Sequence edits in a nanobody designed against an arachnid protein-tyrosine-phosphatase

Target, a protein-tyrosine-phosphatase from Arachnida (possibly a single domain): MGSKRCKSRPKNRYKDIVPYDKSRVILPKCDGIPGSDYINASYVKGASGALAYIAAQGPLPNTVIDFWRMIWVCDVQVVVMACNEKESGKNKCENYWPCKGEIKHYGNISVELIETSQICPDFLVRTLLVKCDSEMRDVYQFHYTSWPDHGIPDTVQPILELVRLMRDCQASETVPIVVHCSAGCGRTGTICAVDFVWACLRQGKLSEDFSLFPNCFRT

Starting nanobody, numbered sequentially rather than by an antibody scheme: QVQLQESGGGLVQAGGSLRLSCAASGNTIMIRIKGWYRQAPGKEREFVASISALGDINYADSVKGRFTISRDNAKNTVYLQMNSLKPEDTAVYYCAVGFRVRGRYNEYDYYWGQGTQVTVSS

Backbone model:
Amino acid sequence: MGSKRCKSRPKNRYKDIVPYDKSRVILPKCDGIPGSDYINASYVKGASGALAYIAAQGPLPNTVIDFWRMIWVCDVQVVVMACNEKESGKNKCENYWPCKGEIKHYGNISVELIETSQICPDFLVRTLLVKCDSEMRDVYQFHYTSWPDHGIPDTVQPILELVRLMRDCQASETVPIVVHCSAGCGRTGTICAVDFVWACLRQGKLSEDFSLFPNCFRT
Amino acid sequence: QVQLQESGGGLVQAGGSLRLSCAASGNTIMIRIKGWYRQAPGKEREFVASISALGDINYADSVKGRFTISRDNAKNTVYLQMNSLKPEDTAVYYCAVGFRVRGRYNEYDYYWGQGTQVTVSS
């Protein structure tokens, strides 16, 4: 099943990597704007059967507003970024968050950086204050910075700690977690799979709670 | 969940100083405000000082100029430096951390420590 490609081609980072129509995230249409309901992002089921994840491409300059619209409309509290803005000299993801001391507006959504917490050398968490209409929400962006361009990291402990910490922030699967890299496939799939397996273990094994995952979080 | 460990309480003579520490562990990323409260015997718990994630600091009038709140984000620790202590500062001092109430501006749900006794003798 392919995507609606004619209206949406400029919104895909890679021409051959598009969401299936039946699973794509559909944004509210903006009056008079063709393709305003499109974003390259797909729902993915979690261990509970709920739509626990949104697997998304890294935003483009022309889709950053759509990315924030998705976060707001889907009530997203946690975003996982598994890539950098540039890797090996190539653009992989548009910057979609403000600098310290800055409030950026993405359409009618404003975002302010409250705090950056370097958890370990491999990932950090940005706490973002997001305002739209008369409401404000905290959004936590987990940014894994040391994933190699191809393959998997040499050690998996930081990935396990990232997933543990994101679930401490949000245990429920009833609100999706956005996971993206550049294309929204490989690294994104790995993170979703780790969380899925963890959720299965928690459901089925009371004696195997989180003692199996070393705590790299410094608090 | 968050665990809070207070330390630094004790007995001190009037005019003296103490430094309280509160180390937070567990999921501390969601903490938006940290503070100190105190409760003297037979009295209600009262606000002493707070510091928000953005660095906004507030003090109760009774401690302004004598107490200083500070933090070390790398250690997830908040401090209360108490100078020029008076007998009326005698109380159990509680560390508190606040989590944002979703959809509400500047409202917090608080989680409390066990408390540490401060006794100021005349």

All structures and binding effects described here are computed, and none has been measured.

1. The first mutant carries R32→V in CDR1, where the arginine lies against target T127 and D138. It scores below the starting design, which remains the baseline. No reliable binding pose emerges. Valine is short and uncharged, and probably cannot replace a long, basic side chain beside the target's aspartate.

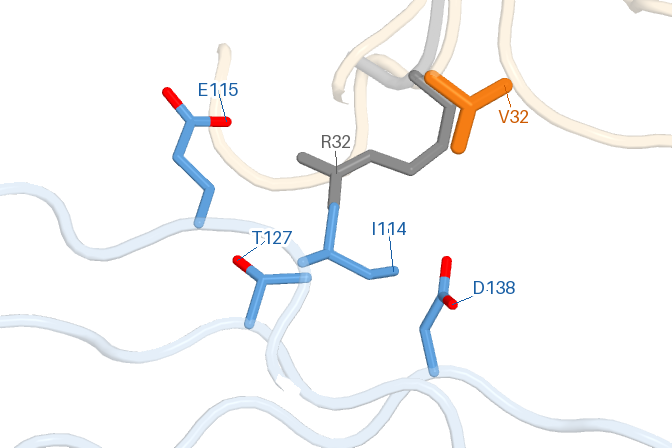
R32→V overlaid on the earlier pose near target I114, E115, T127 and D138, with the old side chain gray, the new one orange and target residues blue. Throughout, dashed lines are the polar contacts of just the one model drawn; the text counts only contacts that most of the models share.

2. M30→I alters a CDR1 contact with target Y140 and C169, and Y105→P a CDR3 contact with target M136. Predicted binding is far worse, and the mutant cannot be placed with confidence. Branched isoleucine may fit less well than flexible methionine, or proline may distort CDR3; the two effects are not separated.

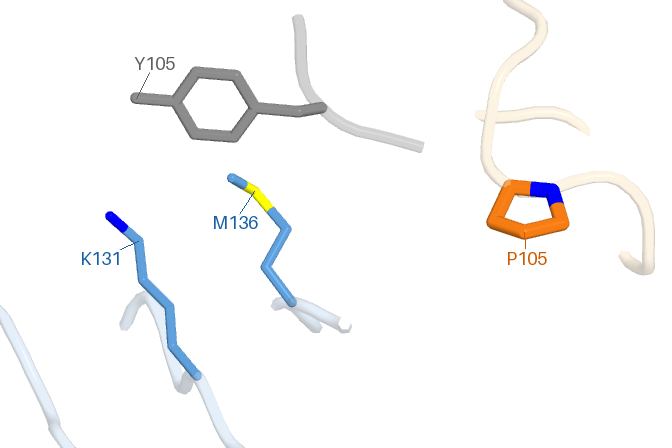
Y105→P overlaid on the earlier pose, with target K131 and M136.

3. G103→I adds a side chain at a CDR3 position that has no consistent target contact. The mutant scores below the baseline. Its pose is uncertain, and lost contacts offer no explanation, although the loop may need glycine's small size or backbone freedom.

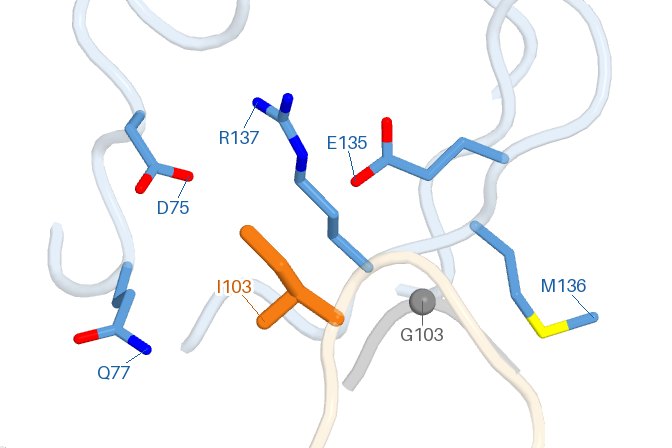
G103→I overlaid on the earlier pose, near target E135, M136 and R137.

4. L54→S changes a CDR2 leucine resting on target I114, while R100→I replaces a CDR3 arginine that touches target M136 and forms a salt bridge with D138. The pair scores above the baseline, and both edits are kept. S54 only grazes target I114, and I100 lies against M136 and D138. Elsewhere, binder R32 reaches target I114, binder R102 hydrogen-bonds to the target D138 backbone, and binder G103 makes a main-chain hydrogen bond with the target M136 backbone. A closer fit of CDR3 along this strand may outweigh the lost salt bridge, though neither edit can be credited alone.

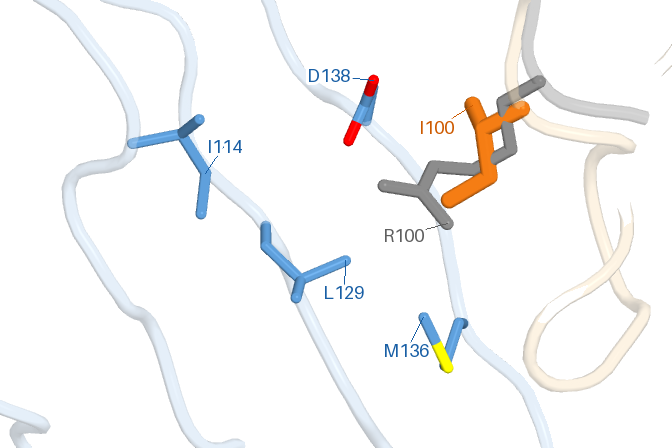
R100→I beside target I114, L129, M136 and D138.

5. S54→L and R104→I change residues that lightly brush target I114 and M136, respectively. This mutant scores far below the baseline and has no dependable pose. Because the starting design accommodates L54, suspicion leans toward the hydrophobic replacement at 104, but that edit is not tested alone.

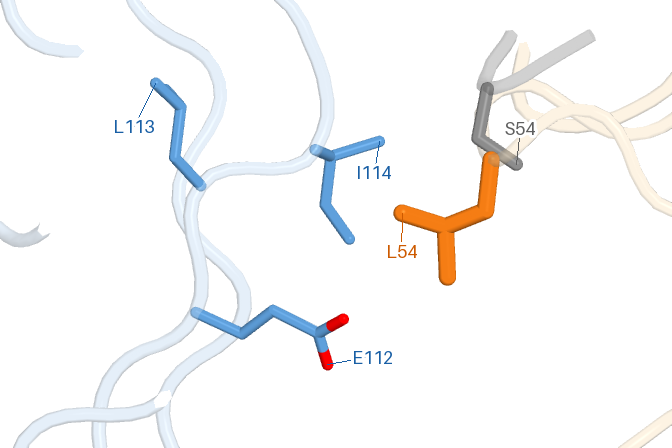
S54→L with target E112, L113 and I114.

6. I100→L and Y105→R both alter CDR3 residues touching target M136, with I100 also meeting target D138. The mutant is predicted to bind better and becomes the baseline. Both new residues keep the same partners, so the contacts do not explain the gain. Leucine may sit more comfortably on the strand, or the added positive charge may suit the site's acidic residues.

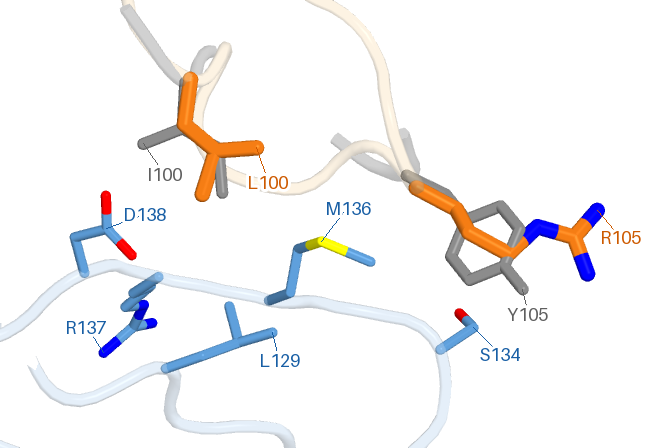
I100→L and Y105→R with target L129, S134, M136, R137 and D138.

7. A53→F enlarges a CDR2 residue lying against target E115, and R105→G removes a side chain that contacts target M136. The result falls far below the baseline, with no well-defined complex. Phenylalanine could crowd the target's glutamate, while glycine could cost packing and loosen CDR3.

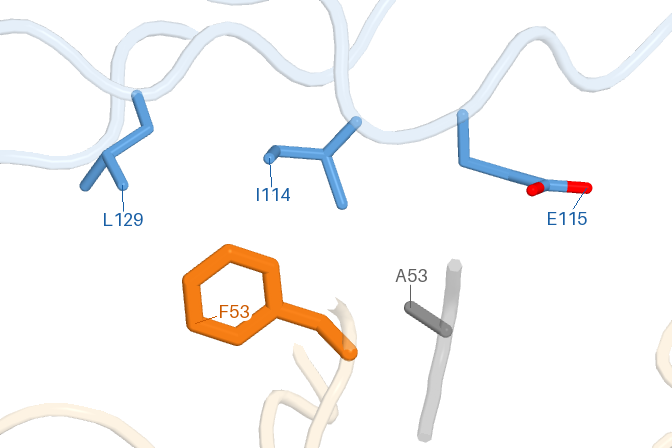
A53→F near target I114, E115 and L129.

8. S54→Q lengthens the serine near target I114. It comes with R102→N, replacing a CDR3 arginine that forms a salt bridge with target D75 and lies against the like-charged R137. The mutant is predicted to bind worse. Q54 hydrogen-bonds to target E112 and packs against I114, but N102 only skims target M136, and binder L100 loses its contact there. The CDR3 losses plausibly outweigh the CDR2 gains.

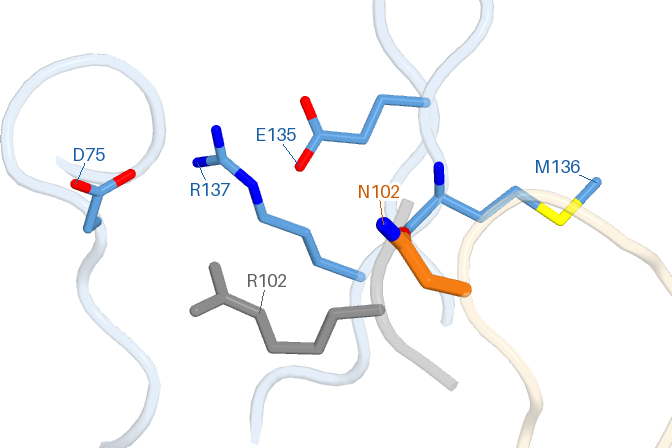
R102→N with target D75, E135, M136 and R137.

9. R32→N replaces an arginine that now touches target I114 and D138 and forms a salt bridge with the latter. This single edit scores far below the baseline and leaves the pose unresolved. Together with mutant 1, it suggests that position 32 needs length, positive charge or both, since neither a short hydrophobic nor a short polar residue substitutes.

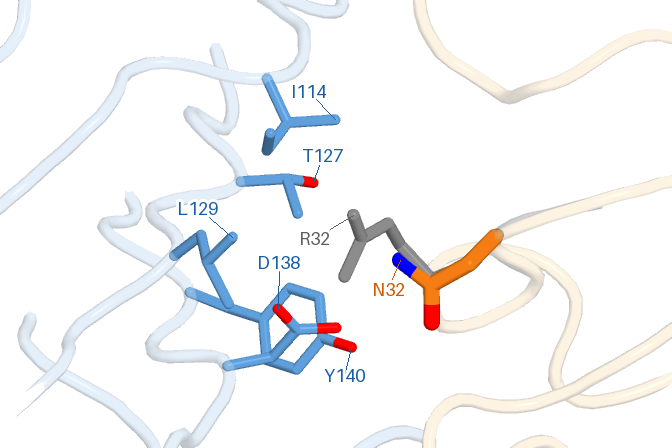
R32→N overlaid on the earlier pose, near target I114, T127 and D138.

10. N27→Q and I29→Y both lie in CDR1. N27 touches target D168 and hydrogen-bonds to its backbone, while I29 nestles among target V125, Y140, F142, L165 and C169. The mutant is predicted to bind far worse, and no trustworthy pose is found. Tyrosine may be too large and polar for this hydrophobic patch, although the glutamine could also contribute.

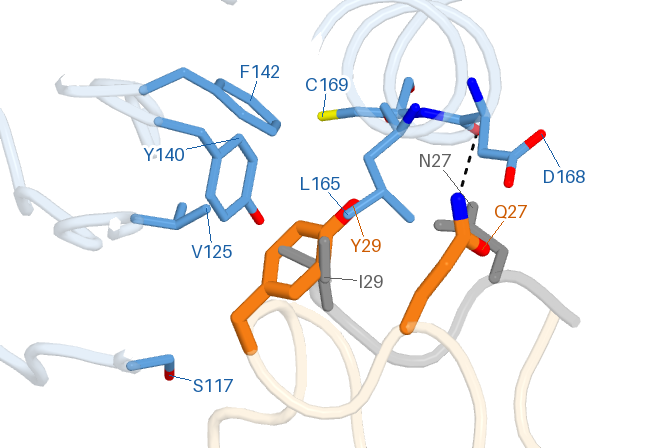
I29→Y and N27→Q near target V125, Y140, F142, L165, D168 and C169.

11. S54→Y puts an aromatic ring where serine grazes target I114, and R102→D reverses the charge facing target D75 and R137. The mutant scores below the baseline. In a shifted pose, Y54 contacts target I114, L129 and D138 and hydrogen-bonds to D138, whereas D102 has no stable partner. Binder R32 loses its packing against target I114 and D138, as does binder L100 against target M136. Repulsion from target D75, or displacement of R32 by the tyrosine, may be responsible.

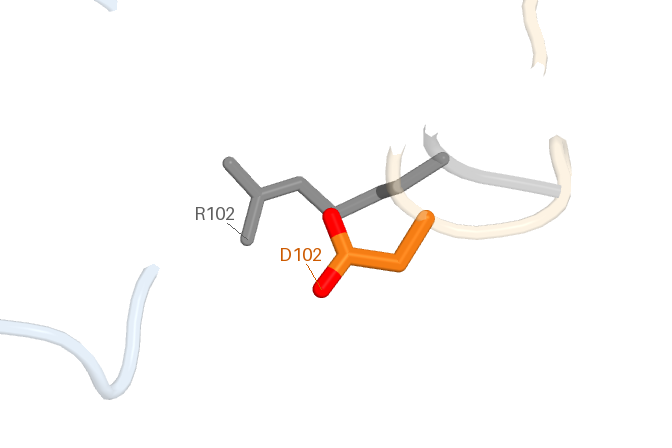
R102→D, with the earlier binder overlaid on the new pose.

12. R32→N and R102→Q neutralize the arginines paired with target D138 and D75, respectively. Predicted binding is far worse, and the binder's placement is uncertain. R32→N alone produces a large drop, so this mutant says little about glutamine at 102.

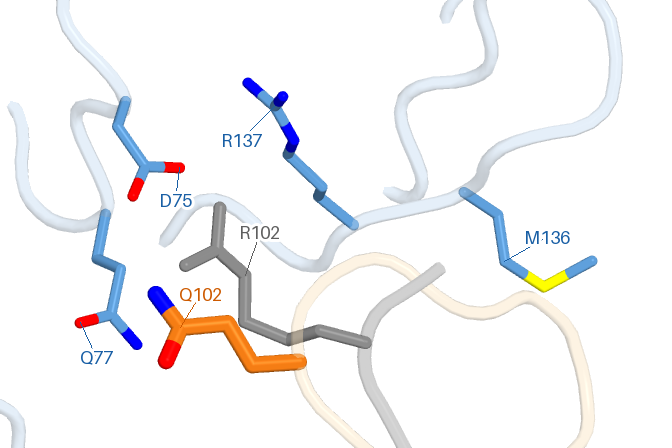
R102→Q overlaid on the earlier pose, with target D75, Q77, M136 and R137.

13. G103→V replaces the glycine whose backbone hydrogen-bonds to that of target M136. It scores below the baseline. V103 lacks this bond and only brushes target S134, although binder R102 gains a salt bridge with target E135. As with isoleucine in mutant 3, a β-branched residue probably restricts the loop's approach to the strand.

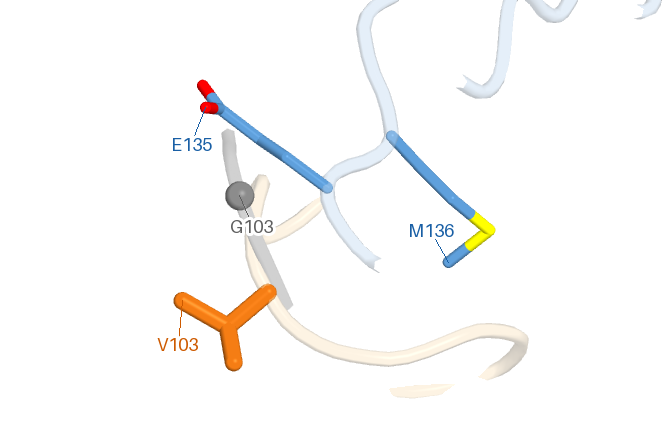
G103→V beside target E135 and M136.

14. R102→S shortens the side chain that pairs with target D75 and rests against R137. The mutant is predicted to bind worse. Serine makes only a glancing contact with target M136. This isolated edit suggests that the arginine's salt bridge and packing are worth more than any repulsion from target R137.

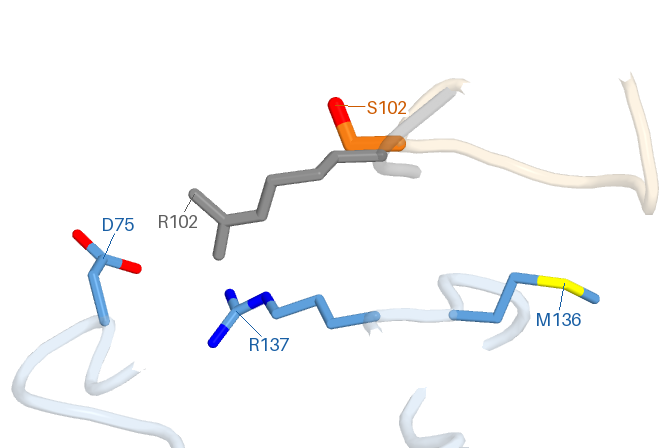
R102→S with target D75, M136 and R137.

15. N27→R changes the asparagine that touches target D168 and hydrogen-bonds to its backbone. The mutant scores above the baseline and replaces it. R27 bonds to target D168 through its own backbone, framework N73 gains a hydrogen bond to target E115, and binder R102 adds a salt bridge with target E135. The new arginine forms no salt bridge itself, so the benefit may reflect longer-range attraction or a subtle reseating of the binder.

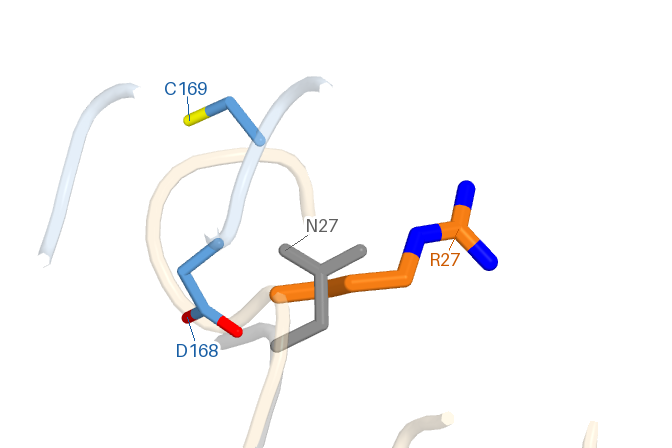
N27→R beside target D168 and C169.

16. G26→A and S54→T each add a methyl group, at residues in marginal contact with target D168 and I114, respectively. The mutant scores far below the baseline and yields no convincing pose. Such slight contacts do not account for the drop. CDR1 may need a backbone shape available to glycine, but an effect of the threonine cannot be excluded.

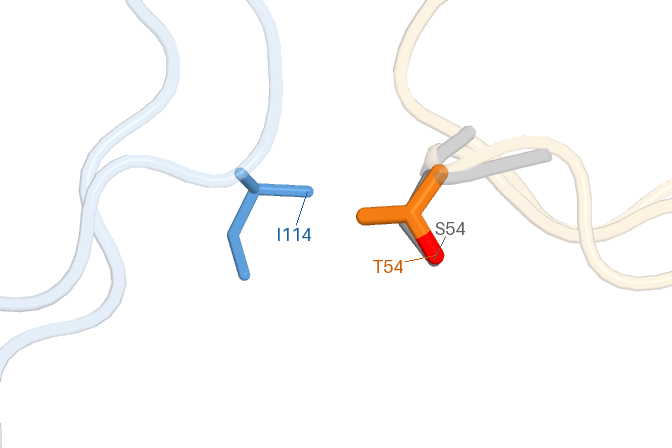
S54→T overlaid on the earlier pose, beside target I114.

The best design is mutant 15, which differs from the start by N27→R, L54→S, R100→L and Y105→R. It is predicted to bind far better than the starting nanobody, with a confidently modelled interface.

Final nanobody: QVQLQESGGGLVQAGGSLRLSCAASGRTIMIRIKGWYRQAPGKEREFVASISASGDINYADSVKGRFTISRDNAKNTVYLQMNSLKPEDTAVYYCAVGFLVRGRRNEYDYYWGQGTQVTVSS

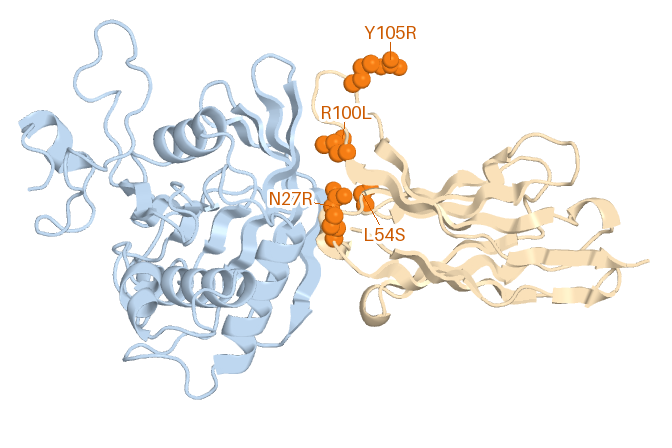
The final complex, with the target pale blue, the binder pale orange and side chains that differ from the start as orange spheres.

The predictions favor a binder that combines hydrophobic packing with long, basic side chains directed at the target's acidic residues. In CDR1, I29 and M30 cover the patch around target Y140 and C169, although neither is edited alone. Single edits support arginine at binder position 32, facing target D138, at 102, facing target D75 and E135, and at 27, near target D168. Along the strand bearing target M136, the favored CDR3 has leucine at 100 for packing and glycine at 103 for backbone pairing. Support for L100, like that for binder S54 and R105, comes only from paired edits.

The predictions disfavor short or neutral replacements for binder R32 and R102, and β-branched residues at 103. More tentatively, they argue against aromatic bulk at 29 or 53, proline or glycine at 105, and replacing G26 or R104. Extra contacts at binder position 54 are not predicted to make up for losing R102.